# Mutating a minibinder against dihydroneopterin aldolase

The target was an archaeal dihydroneopterin aldolase.

Target sequence: MAGNKITDRDNALFEAGIKLGALYHQFTGSPVNLRTASSLEQAIQESISVQPFVESISVKIDRDLLKSKLNSEFGYTELQGPMLDVKITVKYGSSRVKVAMEFDSELNYPLMKIESLE

Starting binder: MSLEEQYRITERKAEQNLDQVDEAIEQIEKDPGSRGLHEKHAQLARRFHNHFQLAKLLFAMIKAQQ

Structure prediction before any mutation:
Amino acid sequence: MAGNKITDRDNALFEAGIKLGALYHQFTGSPVNLRTASSLEQAIQESISVQPFVESISVKIDRDLLKSKLNSEFGYTELQGPMLDVKITVKYGSSRVKVAMEFDSELNYPLMKIESLE
Amino acid sequence: MSLEEQYRITERKAEQNLDQVDEAIEQIEKDPGSRGLHEKHAQLARRFHNHFQLAKLLFAMIKAQQ
Repeated sequence: MAGNKITDRDNALFEAGIKLGALYHQFTGSPVNLRTASSLEQAIQESISVQPFVESISVKIDRDLLKSKLNSEFGYTELQGPMLDVKITVKYGSSRVKVAMEFDSELNYPLMKIESLE
Repeated sequence: MSLEEQYRITERKAEQNLDQVDEAIEQIEKDPGSRGLHEKHAQLARRFHNHFQLAKLLFAMIKAQQ
């Protein structure tokens, strides 16, 4: 039965999911403000980029949402899932996949979606 | 110790932890594969979270007295 063979695409998707899940759990809760958001984006990108099979990663912290969480008493907040827009490209053997993570407010969940398969 | 004094001390600790986290983030940018730096960042972020949550609670209690 053709469905029993594990493919490079299967492994690429698995690796992408693991890396996005690790990213979410490792970095949410980190203190952040408008001054430090760029450094935090860069640190997340660099941390994932050095892992096996990562071809590229893009991390964007929503500055409008971040700004809305700051207040006059506290010039900082914690990085939250709704602020994160992440795209990762993984290459595993002959397969290349692009997966995005974007927080889904209805599910209250960091939803991961396959954007392309090669 | 008054509620306001507790708030000021707690908020100062949160700011100190924020500075430490920012330093750890800069170190991670320079050595992104270091498990030790990632563990340090996680520890500091947890300490920041605790102080930040307490400071928010104390601030709300002070406002409720007004």

Every structure and binding outcome here was predicted by computer, and none was measured.

## The surface around target P31 and Y76

The first mutant carried F48Q on binder helix 2, where the phenylalanine lay against target P31, Y76 and E78. Under F48Q, predicted affinity fell far below that of the start, which remained the running best. The model could not place the mutant reliably, so its contacts were unknown. A flexible, polar amide was presumably a poor substitute for a ring covering proline and tyrosine.

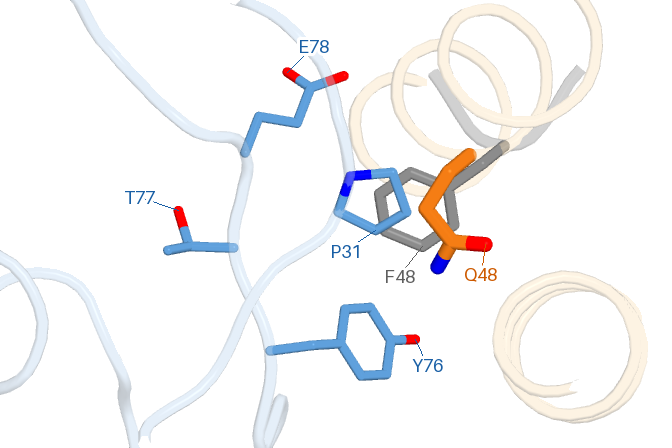
F48Q, overlaid on the starting pose, with the old side chain gray, the new one orange, and target P31, Y76, T77 and E78 blue. Throughout, dashed lines are the polar contacts of just the one model drawn; the description keeps to bonds found in a majority of the models.

On helix 1, L18F replaced a leucine that touched target P31 and Y76. What happened to predicted binding was that it rose sharply, and this mutant became the running best. The phenylalanine kept both partners and also reached target V32, N33 and T36, while binder D22 settled against T36. The broader ring probably covered this patch more fully.

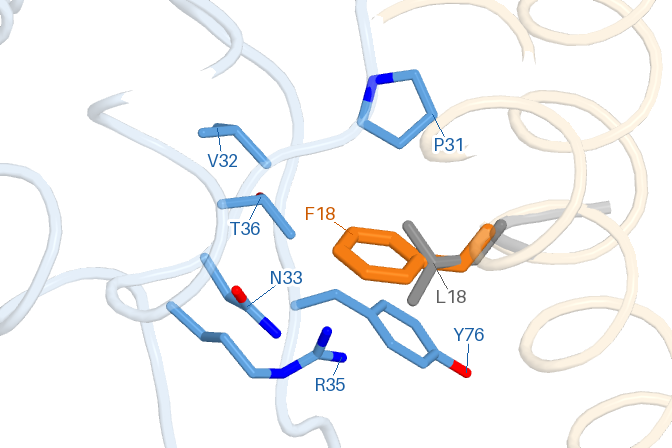
L18F beside target P31, V32, N33, T36 and Y76.

F52S changed a helix 2 residue that rested on target F74, Y76, T77 and E78. Once it was introduced, the modelled interaction weakened. Serine only grazed E78, and binder F48 lost its own contact there. Although binder A45 picked up target P31, so small a side chain likely left the F74–E78 stretch poorly covered.

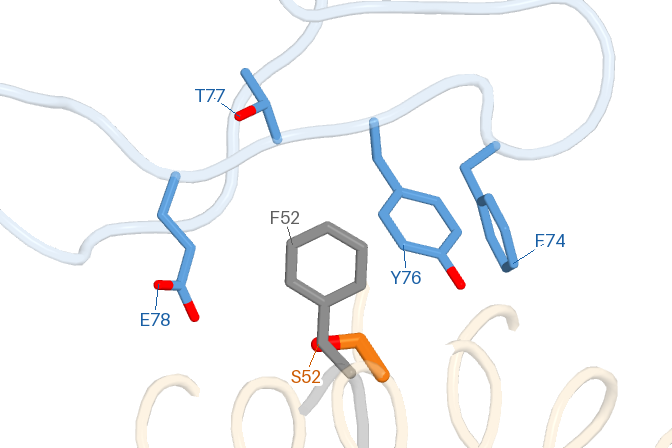
F52S beside target F74, Y76, T77 and E78.

## Along the target from P31 to A43

E29I altered a helix 1 glutamate lying against S39, Q42 and A43 on a target helix. With it in place, the binder was predicted to outperform the running best, and the mutation was carried forward with L18F. Isoleucine touched the same residues, and binder E26 gained a hydrogen bond to S39. The glutamate had formed no salt bridge with the target, so a nonpolar side chain may have offered similar packing without the cost of shielding a charge from water.

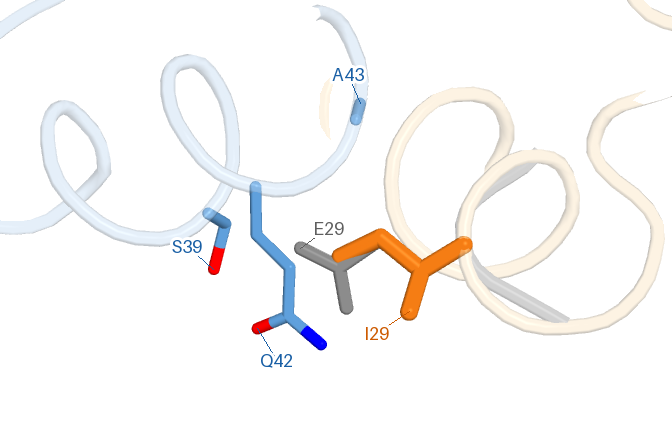
E29I against target S39, Q42 and A43.

F18W swapped the binder ring that spanned target P31, V32, N33, T36 and Y76. By the prediction, it left the binder holding the target far less tightly. Tryptophan kept all but T36. Binder D22 also lost T36 and its salt bridge to target R35, and binder H38 lost its hydrogen bond to target S47. The indole may have been bulky enough to shift how the binder sat.

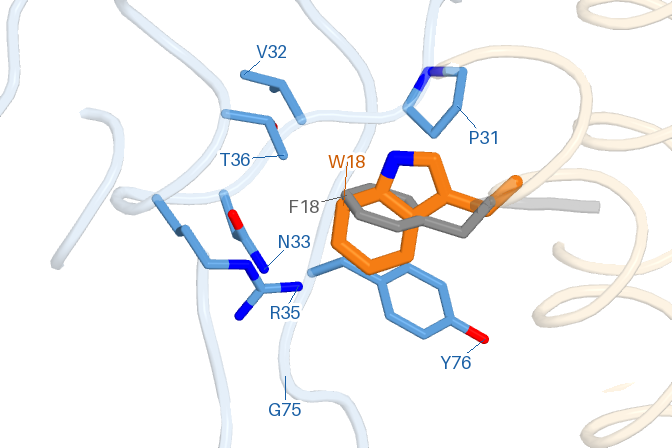
F18W among target P31, V32, N33, R35, T36 and Y76.

F18I put a branched aliphatic side chain in place of the same ring. Under this mutation, computed affinity held about steady, and F18 stayed. Isoleucine touched only target P31 and Y76, while binder Q53 gained a hydrogen bond to target E78. Leucine had touched that same pair and fared much worse than phenylalanine, so the contacts at this position did not explain the result.

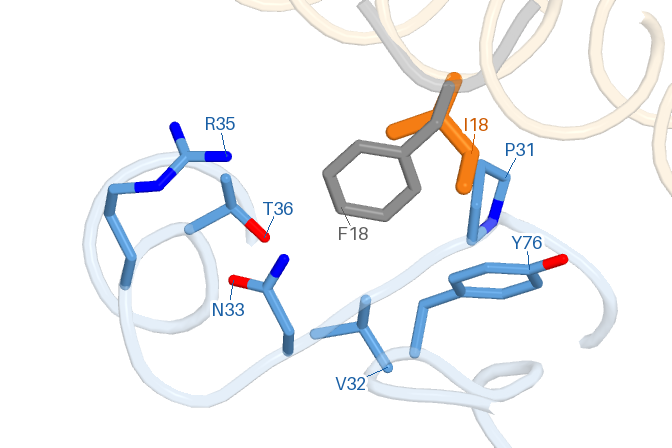
F18I near target P31, V32, N33, T36 and Y76.

The next mutant paired I25Q with F48Y. Binder I25, on helix 1, had contacted target S39, L40 and A43, and F48 had covered target P31, Y76 and E78. What happened to modelled binding was a steep drop. Glutamine lost S39, while tyrosine kept the ring's contacts and hydrogen-bonded to the target T77 backbone. Binder E26, H38 and H41 all lost hydrogen bonds, though D22 gained one. Either an amide against nonpolar L40 and A43 or an added hydroxyl at position 48 could have been responsible, as neither was tried alone.

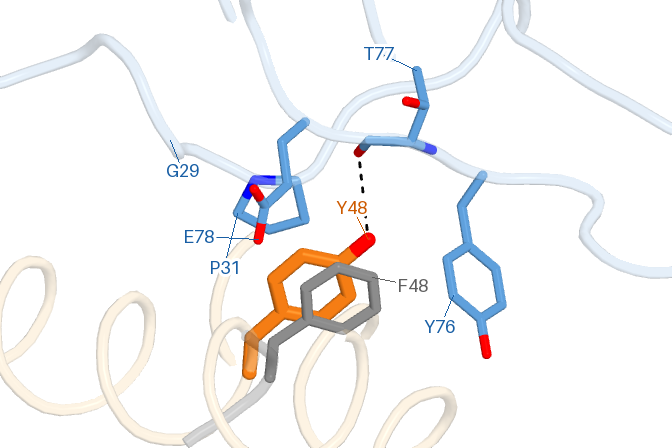
F48Y beside target G29, P31, Y76, T77 and E78.

F18Y added a hydroxyl to the binder ring on the target's P31–T36 patch. Once it was introduced, the predicted interaction persisted essentially unaltered, and F18 was retained. Tyrosine preserved the ring's packing and formed hydrogen bonds with target N33, its backbone included, and T36. These bonds may only have repaid the cost of taking the hydroxyl out of water.

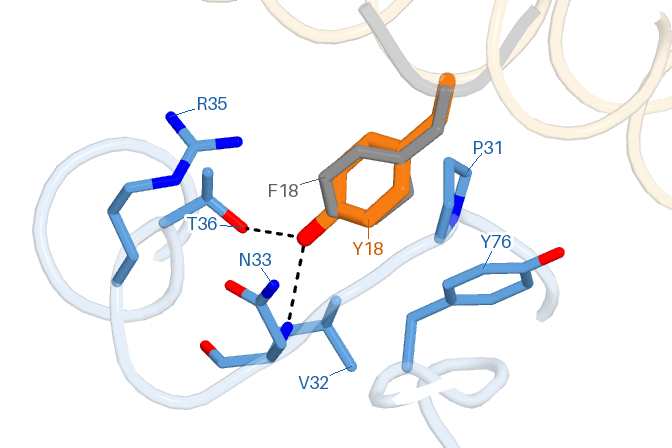
F18Y among target P31, V32, N33, T36 and Y76.

## Side chains facing target R35 and the E73–Y76 loop

E15K reversed the charge of a helix 1 residue that leaned on target Y76. With it in place, the binder roughly matched the running best in the model, and it was not kept. Lysine only brushed Y76, suggesting that neither this contact nor the charge mattered much.

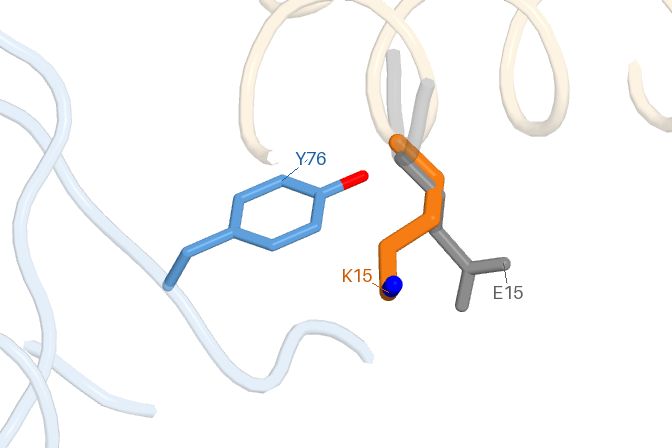
E15K next to target Y76.

D22T and G33N came together. Binder D22 had formed a salt bridge with target R35 and touched T36, while G33, in the binder's loop, scarcely reached target V50. The pair probably left binding about as tight, going by the prediction, and was not adopted. Threonine gave up the bridge and only skimmed T36, whereas asparagine rested on V50. Either the bridge was worth little or the new loop contact offset its loss.

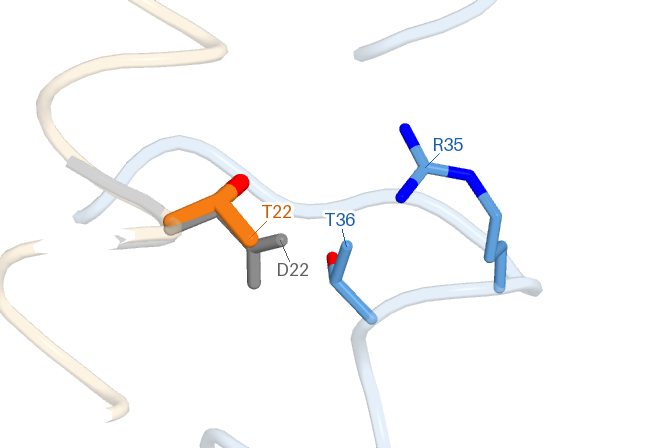
D22T beside target R35 and T36.

Another mutant combined E11R with D22Q, replacing the helix 1 glutamate that hydrogen-bonded to target Y76 and the aspartate paired with target R35. Under these mutations, expected affinity hardly moved, and neither was kept. Arginine formed a salt bridge with target E73 and bonded to its backbone. Glutamine bonded to the target P31 backbone and still touched T36. Gaining one salt bridge while losing another may have been an even trade.

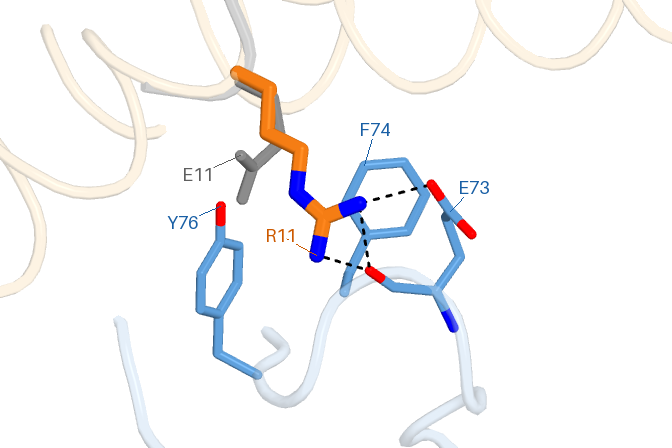
E11R near target E73, F74 and Y76.

Y7F was tried with F48V. Binder Y7, on helix 1, had hydrogen-bonded to target E73 and touched F74, while F48 sat on target P31, Y76 and E78. What happened to computed binding was that it went down. F7 made only glancing contact, valine missed E78, and binder E11 and E15 lost their contacts with Y76. Both mutations removed atoms from the interface, so either might have contributed.

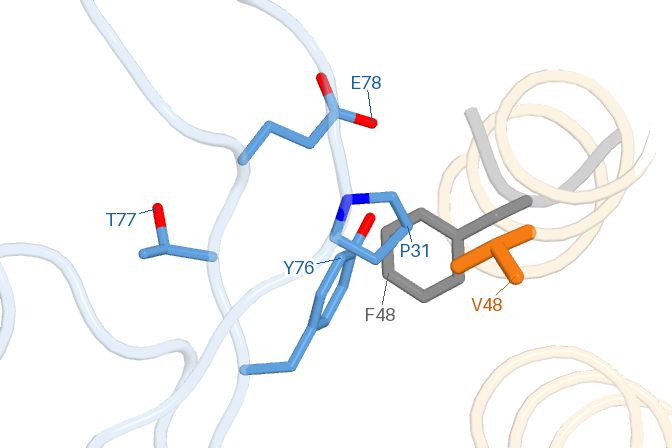
F48V, from the mutant with Y7F, beside target P31, Y76, T77 and E78.

## Target Q26 to P31 and the stretch from E73 to E78

H38Y replaced a helix 2 histidine that hydrogen-bonded to target Q26 and S47. Once it was introduced, the modelled interaction remained about as strong, and H38 stayed. Tyrosine lay against both residues and bonded to Q26 through its own backbone, and binder H41 also bonded to Q26. These contacts apparently made up for the histidine's.

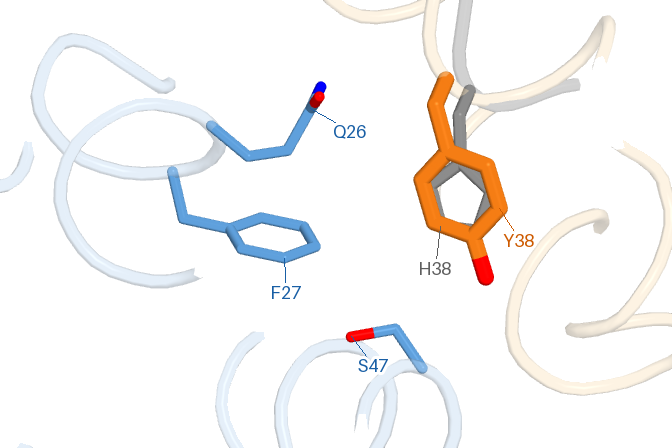
H38Y beside target Q26, F27 and S47.

E11K and V21A changed two helix 1 residues, the glutamate bonded to target Y76 and a valine touching target P31. With both in place, the binder was predicted to outperform the running best, and they joined L18F and E29I. Lysine formed a salt bridge with target E73, bonded to its backbone and lay along F74, while alanine still reached P31. Binder E15 took over the bond to Y76, and binder Q53 gained one to target E78. Charge pairing with E73 plausibly helped, as might a smaller residue beside P31, but neither mutation was isolated.

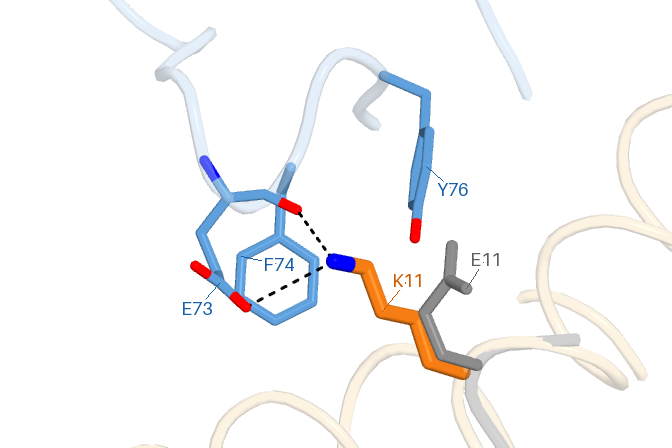
E11K near target E73, F74 and Y76.

Next came R12K with H41F. Binder R12 had no lasting contact with the target, and H41, on helix 2, touched target S30. According to the model, the pair probably left the binder holding on just as tightly, and it was not carried forward. K12 was likewise unengaged. F41 spread across target F27, S30 and P31, while binder E15 lost its bond to target Y76, so gains and losses may have cancelled.

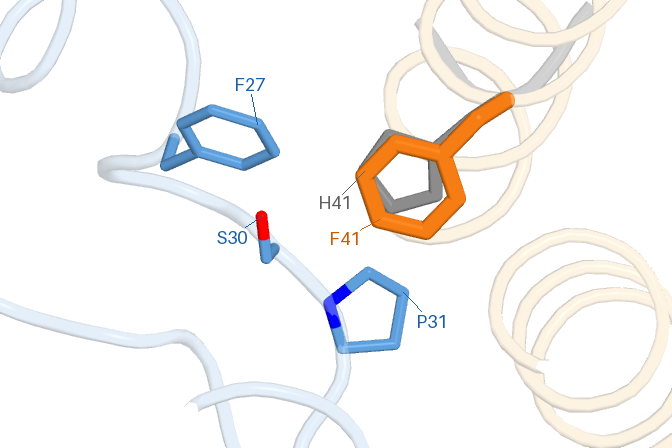
H41F against target F27, S30 and P31.

F48V was then combined with F59V. In the running best, these helix 2 rings contacted target P31, Y76, T77 and E78, and target E73 and F74, respectively. Under the two mutations, predicted affinity went down. V48 reached only P31 and Y76, V59 made no consistent contact, and binder K11 and E15 each lost a hydrogen bond. Both mutants containing F48V had now fallen behind, which pointed to the missing ring at 48 without proving it responsible.

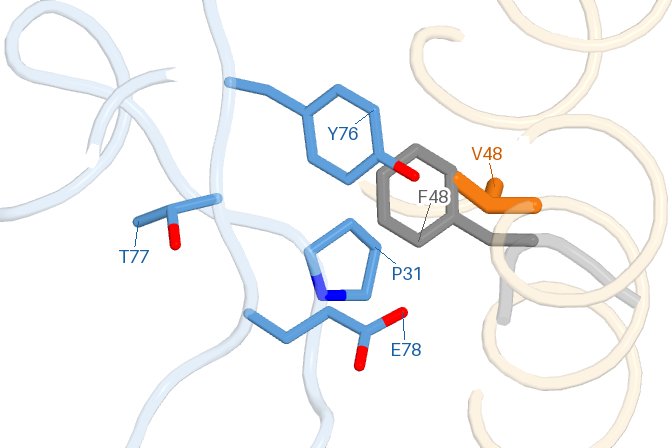
F48V, from the mutant with F59V, beside target P31, Y76, T77 and E78.

A45V enlarged a helix 2 alanine that sat just within reach of target G29, S30 and P31. What happened to predicted binding was that it stayed put, so A45 remained. Valine rested on G29, but binder H38 lost its bond to target S47 and binder H41 lost contact with S30. The added bulk seemed to exchange one contact for others.

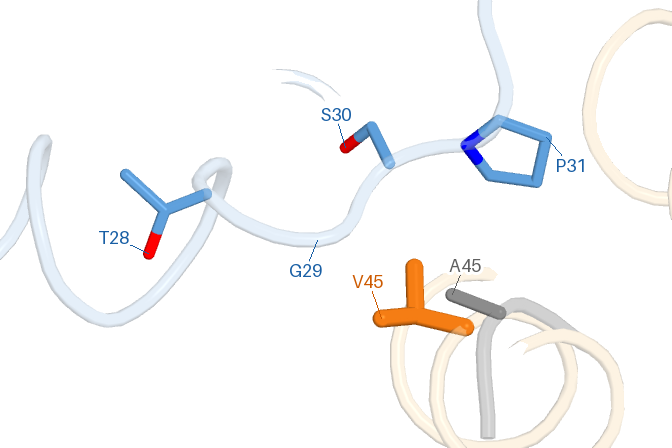
A45V near target T28, G29, S30 and P31.

F59R placed a positive charge where the binder's ring had touched target E73 and F74. Once it was introduced, the computed interaction persisted much as before, and F59 was kept. Arginine formed a salt bridge with E73, while binder K11 lost its own bridge and binder Y7 lost its contacts with that glutamate. The side chains may have been competing for a single partner.

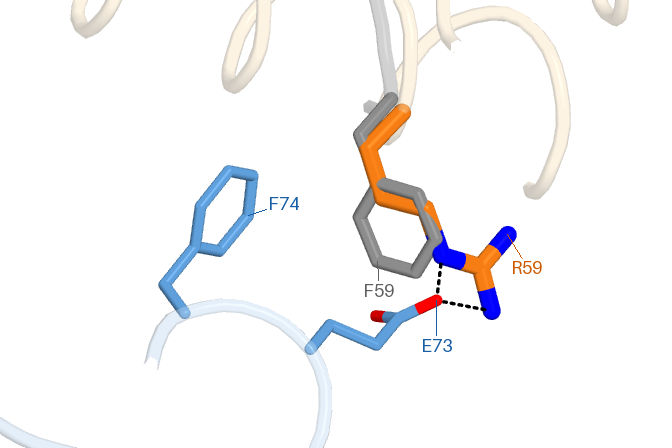
F59R beside target E73 and F74.

## The interface as a whole

The best design overall carried E11K, L18F, V21A and E29I. It was predicted to bind far better than the start, with a confidently modelled interface.

Final binder: MSLEEQYRITKRKAEQNFDQADEAIEQIIKDPGSRGLHEKHAQLARRFHNHFQLAKLLFAMIKAQQ

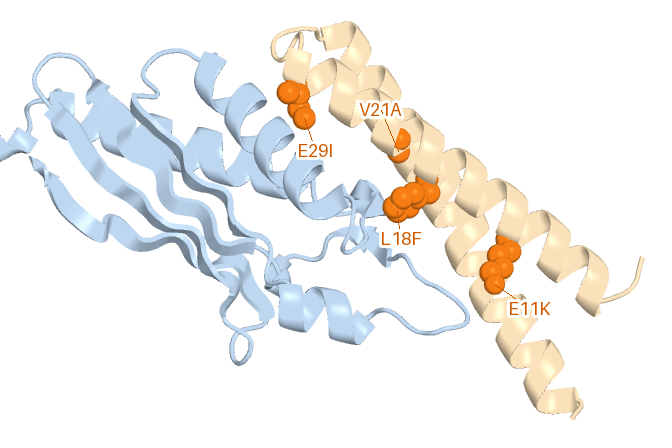
The final complex, with the target pale blue, the binder pale orange, and side chains that differ from the start as orange spheres.

The predictions favored a binder that covered target P31 and the F74–E78 stretch with hydrophobic side chains at positions 18, 48 and 52. Phenylalanine suited all three, and tyrosine or isoleucine served about as well at 18. Against the target helix around S39 and A43, they preferred isoleucine to glutamate at binder position 29, alongside the original I25. They also favored lysine at 11, facing target E73, together with alanine at 21.

The changes to avoid, by the same predictions, were tryptophan at 18, glutamine at 48 and serine at 52. Valine or tyrosine at 48, I25Q, Y7F and F59V were suspect, but appeared only in paired mutations. Binder positions 12, 15, 22, 33, 38, 41 and 45 tolerated the replacements tried, as 59 did arginine, and a new hydrogen bond or salt bridge often brought no predicted gain.